Scientist: What makes this patch of spermidine synthase, a bacterial enzyme, hard to bind? Our binder is a 94-residue helical minibinder.

Colleague: The patch mixes chemistries. Exposed aromatic and greasy side chains want to be covered, but histidines, acids and strand backbone sit among them and want polar partners. A binder has to bury the first without stranding the second. Keep in mind that the structures and the verdicts are both computed estimates of interface quality, with no experiment behind them.

Scientist: Here are the two sequences.
Target: MEAQMFNYHCWLGVTEPALLQPQCQRLLCSSGFTIINFTEHYFTPYGYTALWLLAESHAALHTFPEQQRSYLELSSCVESLYLRFRQQLLAEDSLRLLE
Starting binder: MDESEREFAYLLIKSMGIKDEEDKEIFFRLMELYFRVKEDLRKGRFEEAEKEIEEFERLANLLDERGAPEARDFAFDLLLILKSLLEYQKERAQ

The predicted pose of the binder on its target:
């Protein structure tokens, strides 16, 4: 069976939600995703999570300030949007892609 | 789950301040199912993904019954995402 969904995750060197959330959302929109729903959580003792439900996909951002890194994931049912997001992410210096 | 996904799940448990060992195990299992659903959807295994989502929902309800509301709310947000991905994929397969 051919792949039906494209899964990606990476670690970012930035942990500030005020920087990360708008930049990740901008990349999602500029890649052609349509945001259906957005939910965020601020955790105690620390950490921030943003969850985007997209028309055909989802994205999630989780910060771990105690580890000085954040986890970003994308699952897309549309390959072209997935590839565009990956391309733009690699070129986005402000997010400091680690691996 | 690969090593990075496992590490992420572990860090998330810490971020939520989950202290009860049984609640930690339940949440870790939720994250295992979350990633398993996404892999099964990638491979077109819709029946497997559906069963895994059902178990995910059962464990999320278990967290609610155990009085872990922050973990429950997060789990239900993920559940919505998983159900939406499955529904979209099933519609595309028609």
């Amino acid at each position: 069976m051919e792949a039906q969904m494209f899964n990606y995750h990476c670690w970012l060197g930035v942990t500030e939600p005020a920087l990360l959330q708008p930049q990740c959302q901008r990349l999602l929109c500029s890649s052609g995703f349509t945001i259906i729903n957005f939910t965020e959580h601020y955790f105690t003792p620390y950490g921030y999570t943003a969850l985007w439900l997209l028309a055909e996909s989802h994205a999630a951002l989780h910060t771990f300030p105690e580890q000085q890194r954040s986890y970003l994931e994308l699952s897309s049912c549309v390959e072209s949007l997935y590839l565009r997001f990956r391309q733009q992410l690699l070129a986005e210096d402000s997010l400091r892609l680690l691996e | 789950m690969d090593e990075s996904e496992r590490e992420f799940a572990y860090l998330l448990i810490k971020s939520m301040g989950i202290k009860d060992e049984e609640d930690k195990e339940i949440f870790f299992r939720l994250m295992e199912l979350y990633f398993r659903v996404k892999e099964d959807l990638r491979k077109g295994r819709f029946e497997e993904a559906e069963k895994e989502i059902e178990e995910f929902e059962r464990l999320a309800n278990l967290l609610d019954e155990r009085g872990a509301p922050e973990a429950r709310d997060f789990a239900f947000d993920l559940l919505l995402i998983l159900k939406s991905l499955l529904e979209y994929q099933k519609e595309r397969a028609q």

Scientist: Round 1 combines M16E in helix 1, E39L in helix 2, and D73Y and S84N in helix 4. How does it compare with the start?

Colleague: It scores far below the start, which remains the best design so far. Binder M16 packs against the target's F43, and E16 still sits there, perhaps poorly suited because a charge gains little from a greasy ring. N84 stays on target L53 as S84 did, Y73 only grazes H41 as D73 did, and L39 loses a faint touch on N7. With four mutations together, none can be blamed.

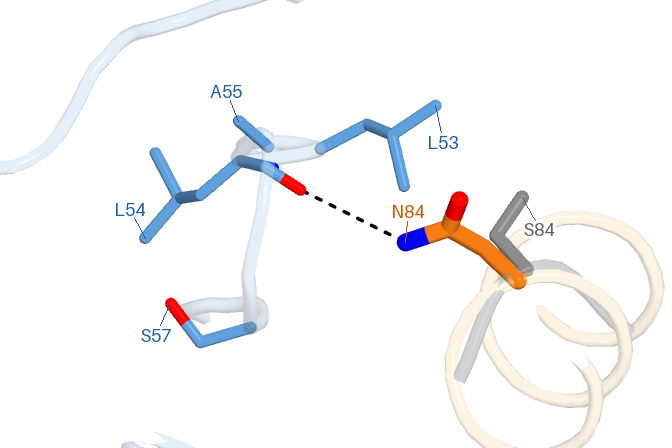
Close-up of S84N, with the old side chain gray, the new one orange, and the target's L53, L54, A55 and S57 in blue. The close-ups each come from a single predicted structure, whose polar contacts are dashed; a bond that most other predictions lack is treated as absent in the text.

Scientist: Round 2 makes Y34H and K38S in helix 2, plus I81W in helix 4.

Colleague: The trio is predicted to destabilize the complex severely, so the start stays in place. In the start, Y34 hydrogen-bonds to the target's H58 and E73. K38 forms a salt bridge with E73, a hydrogen bond to S75 and a backbone hydrogen bond to N7, while I81 packs on H58. The variant has no dependable modelled placement, so its new contacts can't be read. Losing the lysine's charge beside E73 may contribute, but the mutations aren't separated.

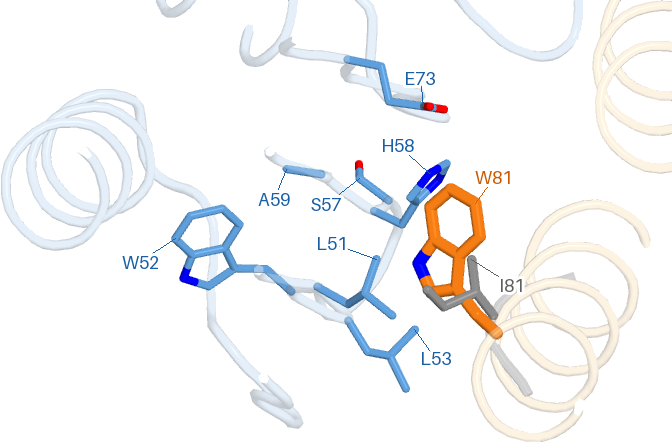
Close-up of I81W, laid onto the earlier design's pose, near the target's L51, L53, H58 and E73.

Scientist: Round 3 has E39V in helix 2 and D73H, F74M and L78I in helix 4. Does reshaping the greasy side chains matter?

Colleague: Predicted binding is about as strong as before, and the start is kept. F74 packs on the target's T49 and H62; M74 shifts to H41, F43 and T49. I78 holds L51 more loosely than L78 did. V39 loses its slight touch on N7, and H73 still only brushes H41. One greasy side chain replacing another may explain the small net effect.

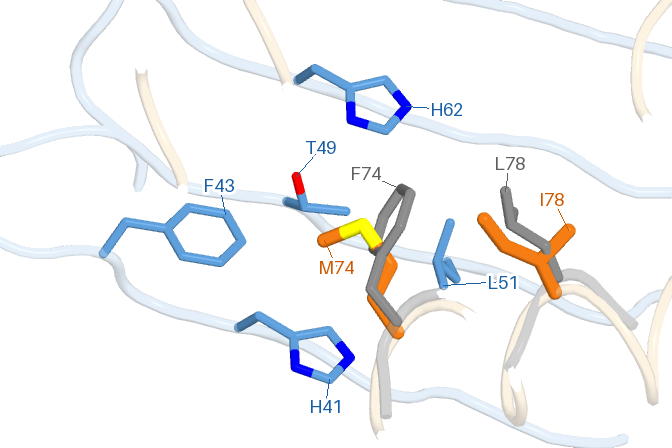
Close-up of F74M and L78I, with the target's H41, F43, T49, L51 and H62.

Scientist: Round 4 tries L11I and L12V in helix 1 with F74M and S84K in helix 4.

Colleague: This one is inferior by the score, and the start is still the best design so far. I11 keeps the target's F64 and Q67 but gives up W11, possibly because its branched shape fills the space differently. V12 packs on F64, M74 on F43 and T49, and K84 stays on L53. Nearby, binder R92 gains a salt bridge with E56. The loss can't be pinned on one mutation.

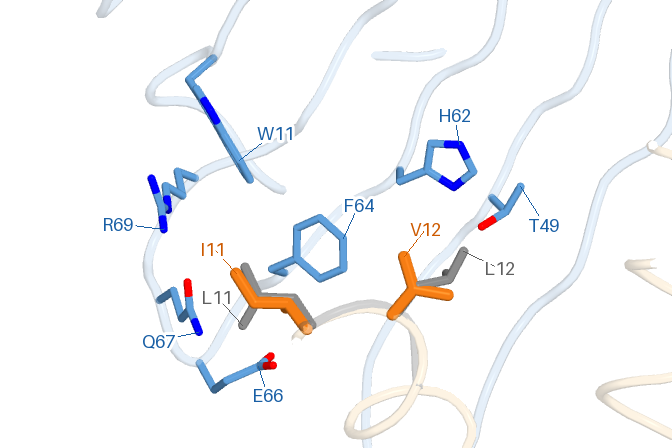
Close-up of L11I and L12V, near the target's W11, H62, F64 and Q67.

Scientist: Round 5 puts in K38W in helix 2, F46V in helix 3, and E70D and L80V in helix 4.

Colleague: It scores far below the start, which is retained. Again the model gives no placement to trust, so only the old contacts are informative: K38 with the target's M5, N7, E73 and S75, F46 on Q4, E70 on F43, and L80 lightly on L53. Tryptophan can't replace the lysine's charge opposite E73, a plausible but unisolated cause.

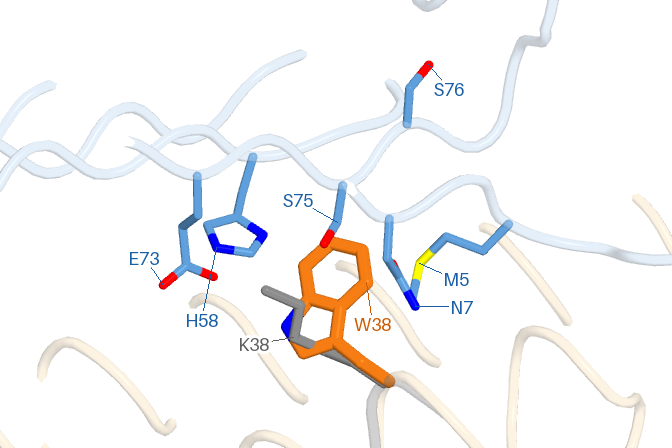
Close-up of K38W, laid onto the earlier design's pose, near the target's M5, N7, E73 and S75.

Scientist: Round 6 brings S4D in helix 1, R42Q in helix 2 and Y88A in helix 4.

Colleague: The set is predicted to stabilize the complex, and it becomes the best design so far. S4 already hydrogen-bonds to the target's W11; D4 adds a hydrogen bond to H9. Q42 trades a backbone-to-backbone hydrogen bond with Q4 for one to N7, and packs on M5. A88 keeps E56 but leaves C77, which R92 now covers while also pairing with E56. An acid beside a histidine is a reasonable match, though the three mutations share the credit.

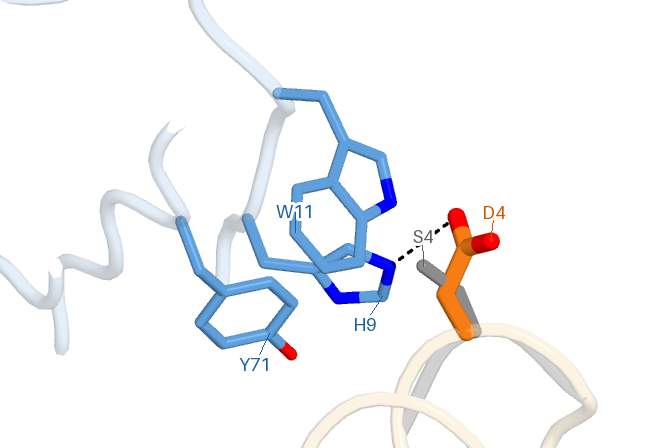
Close-up of S4D, near the target's H9, W11 and Y71.

Scientist: Round 7 is a single mutation, S15Y, near the end of helix 1.

Colleague: It comes out level, so S15 stays. The serine only skims the target's F43, Y46 and F64. Y15 packs on Y46, G47, F64 and P65, and hydrogen-bonds to Q67 and the backbone of E66. Those extra contacts don't raise the score, and the contacts themselves don't say why.

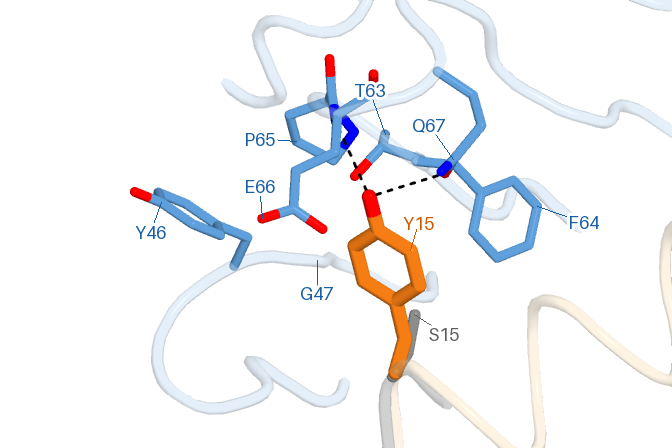
Close-up of S15Y, near the target's Y46, G47, F64, P65, E66 and Q67.

Scientist: Round 8 combines L12A in helix 1, K38R in helix 2, and S84Q and L85E in helix 4.

Colleague: Predicted binding is weaker, and the round 6 design stands. R38 keeps the salt bridge with the target's E73 and the hydrogen bonds to N7 and S75. A12 barely reaches F64, where L12 packed. Q84 stays on L53. E85 hydrogen-bonds to H58 but leaves M5 and S57, which L85 covered; a charge is a poor substitute for grease there, though the group hides each share.

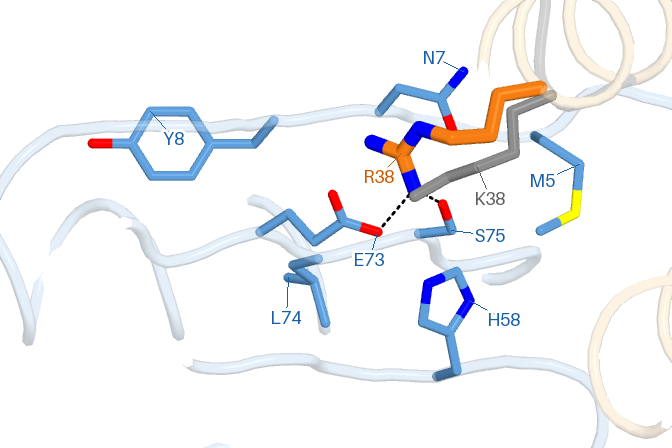
Close-up of K38R, near the target's M5, N7, H58, E73 and S75.

Scientist: Round 9 is E5S alone, in helix 1.

Colleague: There is no real change by the score, and E5 is kept. E5 lightly touches the target's H9 and Y71; S5 touches only Y71. Binder D4 also loses its hydrogen bond to W11. Perhaps E5 had little contact to lose.

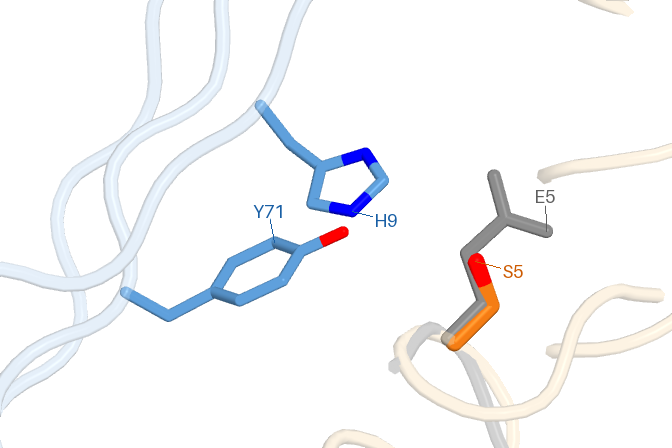
Close-up of E5S, near the target's H9 and Y71.

Scientist: Round 10 isolates M16E, at the end of helix 1.

Colleague: On its own, it is predicted to destabilize the complex greatly, so M16 stays. M16 packs on the target's F43, whereas E16 has no lasting target contact, and D4 loses its hydrogen bond to W11. The likely reason is that a charged side chain can't replace a greasy one beside an aromatic ring.

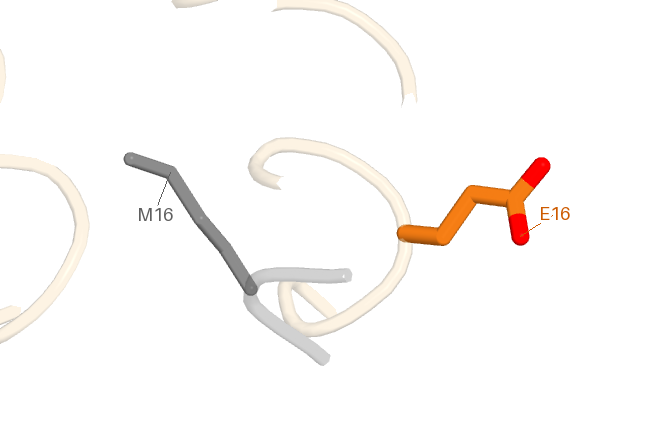
Close-up of M16E, with the old binder laid onto the new pose; no target residue is close enough to be drawn.

Scientist: Round 11 is another single mutation, E70Q, at the start of helix 4.

Colleague: It scores above the best design so far and replaces it. E70 barely meets the target's F43. Q70 packs on that ring and hydrogen-bonds to the backbone of T44, while binder F74 also moves onto F43. A neutral amide probably suits this spot better than a full negative charge.

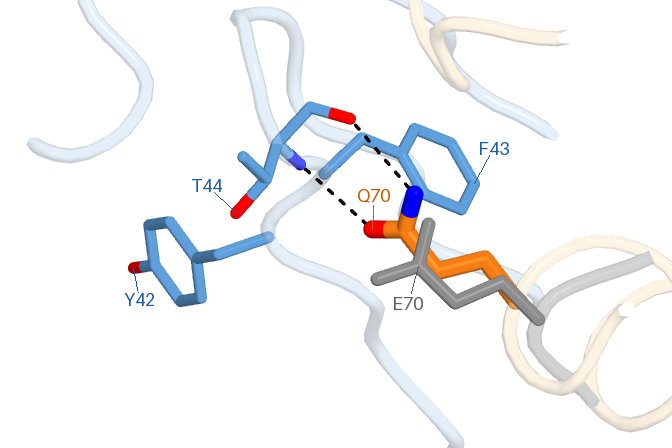
Close-up of E70Q, near the target's Y42, F43 and T44.

Scientist: Round 12 joins D4N and L11F in helix 1 with L78R and R92H in helix 4.

Colleague: The combination is inferior by the score, and the round 11 design carries on. N4 keeps the target's W11 but loses H9. F11 holds W11, F64 and Q67 and adds R69. R78 stays on L51 and hydrogen-bonds to H62. H92 swaps the salt bridge with E56 for a hydrogen bond and drops the one to C77's backbone. Lost charge pairing may play a part, but the mutations can't be separated.

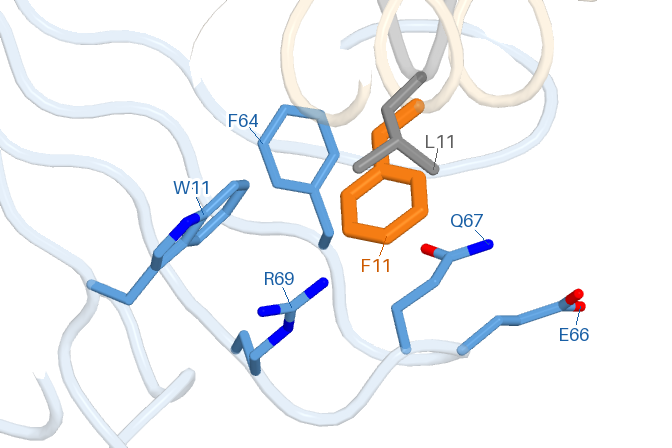
Close-up of L11F, near the target's W11, F64, Q67 and R69.

Scientist: Round 13 tests S84H alone, in helix 4.

Colleague: Predicted binding holds steady, so S84 remains. Both side chains pack on the target's L53, and H84 adds hydrogen bonds to the backbone of L54 and A55. Meanwhile binder D77 leaves T39 and L78 leaves L51, which may offset the gain.

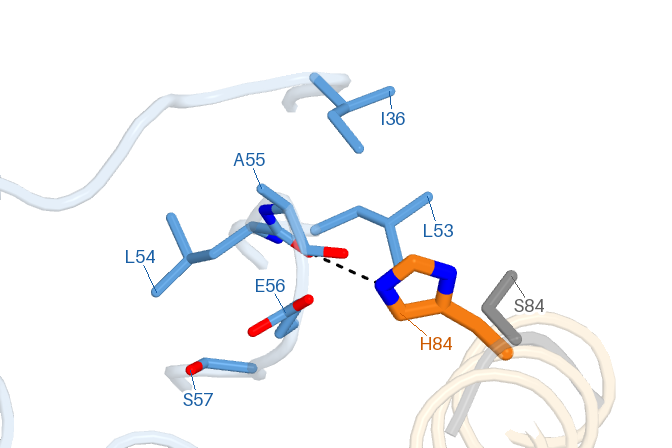
Close-up of S84H, near the target's L53, L54 and A55.

Scientist: Round 14 uses S84H again, with F8A in helix 1, G67K in the loop before helix 4, and F74L in helix 4.

Colleague: This set is superior by the score and becomes the best design so far. F8 packed on the target's H62, F64 and Y71; A8 keeps only Y71. L74 touches F43 and T49 more lightly than F74 did, K67 meets nothing, and H84 bonds to L54's backbone. Around them, E5 reaches H9, E7 reaches W11 and L12 reaches H62. Smaller side chains may let neighbours settle closer, but the credit belongs to the group.

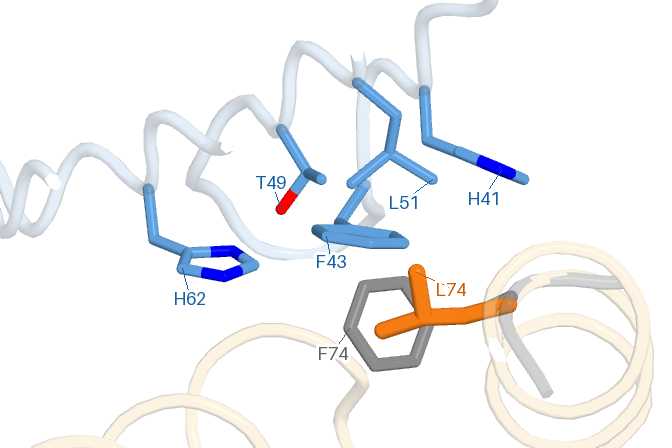
Close-up of F74L, near the target's H41, F43, T49, L51 and H62.

Scientist: Round 15 returns to helix 1 with S15N alone.

Colleague: It ties with the round 14 design, which is kept. S15 packs on the target's Y46; N15 adds F64 and a hydrogen bond to the backbone of T63. Binder E5 drops H9, a possible offset.

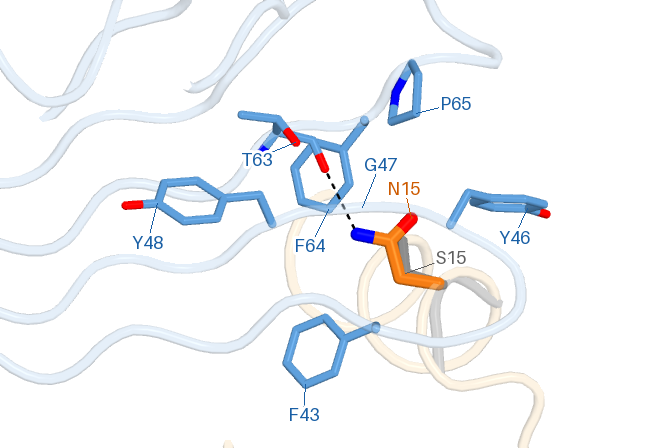
Close-up of S15N, near the target's Y46, T63 and F64.

Scientist: Round 16 is L11R, alone in helix 1.

Colleague: The score barely moves, and L11 stays. R11 gives up the target's W11, keeps F64 and Q67, and gains a salt bridge with E66. However, binder E7 loses its own salt bridge with R69. One charge pair replacing another may explain the balance.

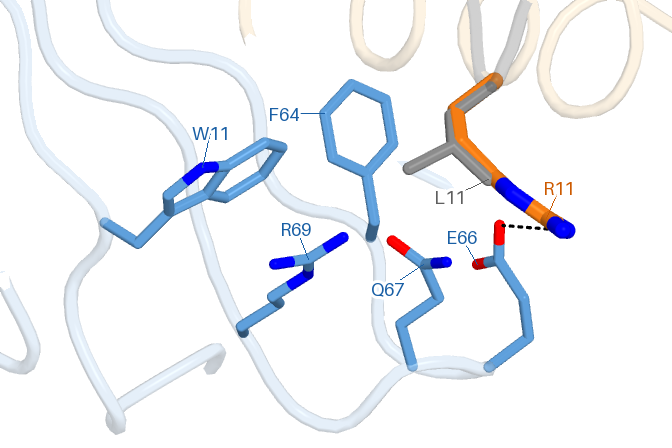
Close-up of L11R, near the target's W11, F64, E66 and Q67.

Scientist: Round 17 groups K14V in helix 1 with D73N and Q89I in helix 4.

Colleague: Nothing is gained or lost overall, so the round 14 design continues. V14 packs on the target's Y46, which K14 barely touched. N73 still just brushes H41. I89 keeps A3, M5 and C77 and adds Q4. Elsewhere, L11 leaves W11 and K38 leaves M5, perhaps cancelling the new greasy contact.

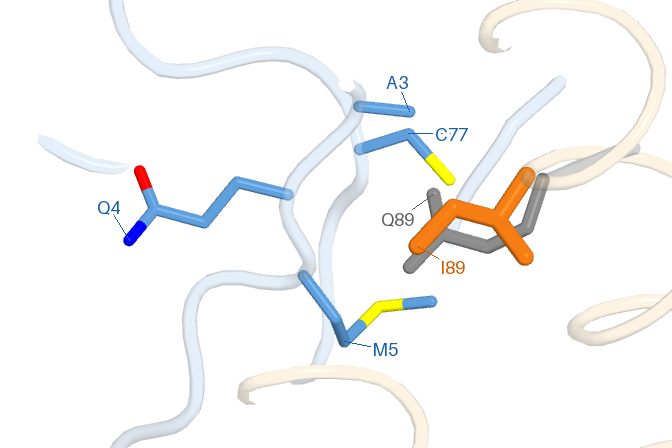
Close-up of Q89I, near the target's A3, Q4, M5 and C77.

Scientist: Round 18 trims several side chains: Y34F and L41A in helix 2, D77A and L78I in helix 4.

Colleague: The variant is predicted to destabilize the complex, and the best design so far is unchanged. F34 still packs on the target's H58 and E73 but can't make Y34's hydrogen bonds to them. A41 barely reaches M5, A77 loses the hydrogen bond to H41, and I78 only grazes L51. Lost polar partners are a likely factor, though the shares are unknown.

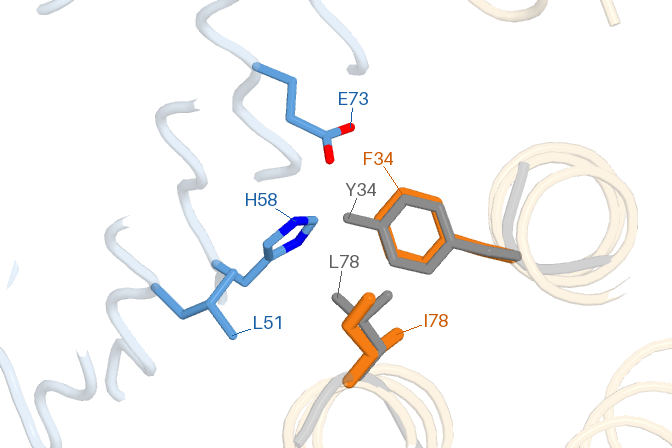
Close-up of Y34F and L78I, near the target's L51, H58 and E73.

Scientist: Round 19 has A8I in helix 1, F35H in helix 2, and H84V and Q89V in helix 4.

Colleague: It scores on a par with the round 14 design, which is not displaced. I8 adds the target's W11 and F64 to Y71. V84 keeps L53 without the hydrogen bond to L54's backbone, V89 exchanges A3 for Q4, and H35 still grazes E73. Binder E5, E7 and L11 lose contacts with H9 or W11, so the added grease may simply be offset.

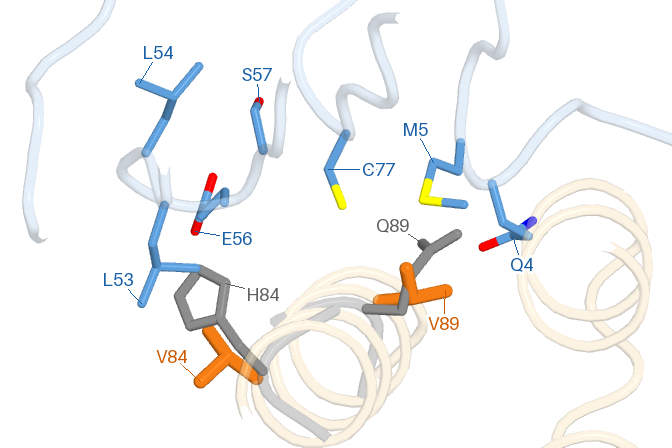
Close-up of H84V and Q89V, near the target's Q4, M5, L53, L54 and C77.

Scientist: Which design finishes on top?

Colleague: The one from round 14, which scores far above the start.
Final binder: MDEDEREAAYLLIKSMGIKDEEDKEIFFRLMELYFRVKEDLQKGRFEEAEKEIEEFERLANLLDERKAPQARDLAFDLLLILKHLLEAQKERAQ

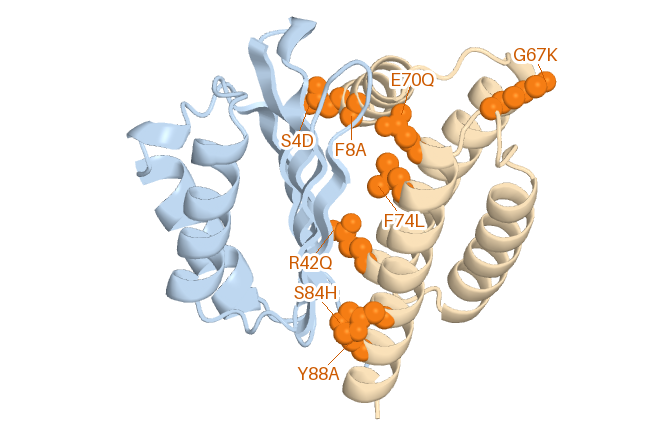
The whole final complex, target pale blue and binder pale orange, with side chains that differ from the start as orange spheres.

Scientist: So what does this target want from a binder?

Colleague: The predictions favor a greasy side chain at 16, against the target's F43; glutamate there fails even alone. They favor neutral, polar glutamine at 70, beside F43 and T44. Those two lessons rest on single mutations.

The others come from groups and are less certain. Keep a positive charge at 38 for E73, and Y34 for H58 and E73. Keep leucines at 12, 41 and 85 over F64, M5 and H58, and D77 for H41. Aspartate at 4, facing H9 and W11, and glutamine at 42, near M5 and N7, arrived in a winning set, as did the small alanines at 8 and 88.

Positions 5, 11 and 15 tolerate the single changes tried, and 84 accepts serine or histidine about equally. Avoid putting charge where grease is needed, and don't count contacts as proof: several variants gain them without scoring higher.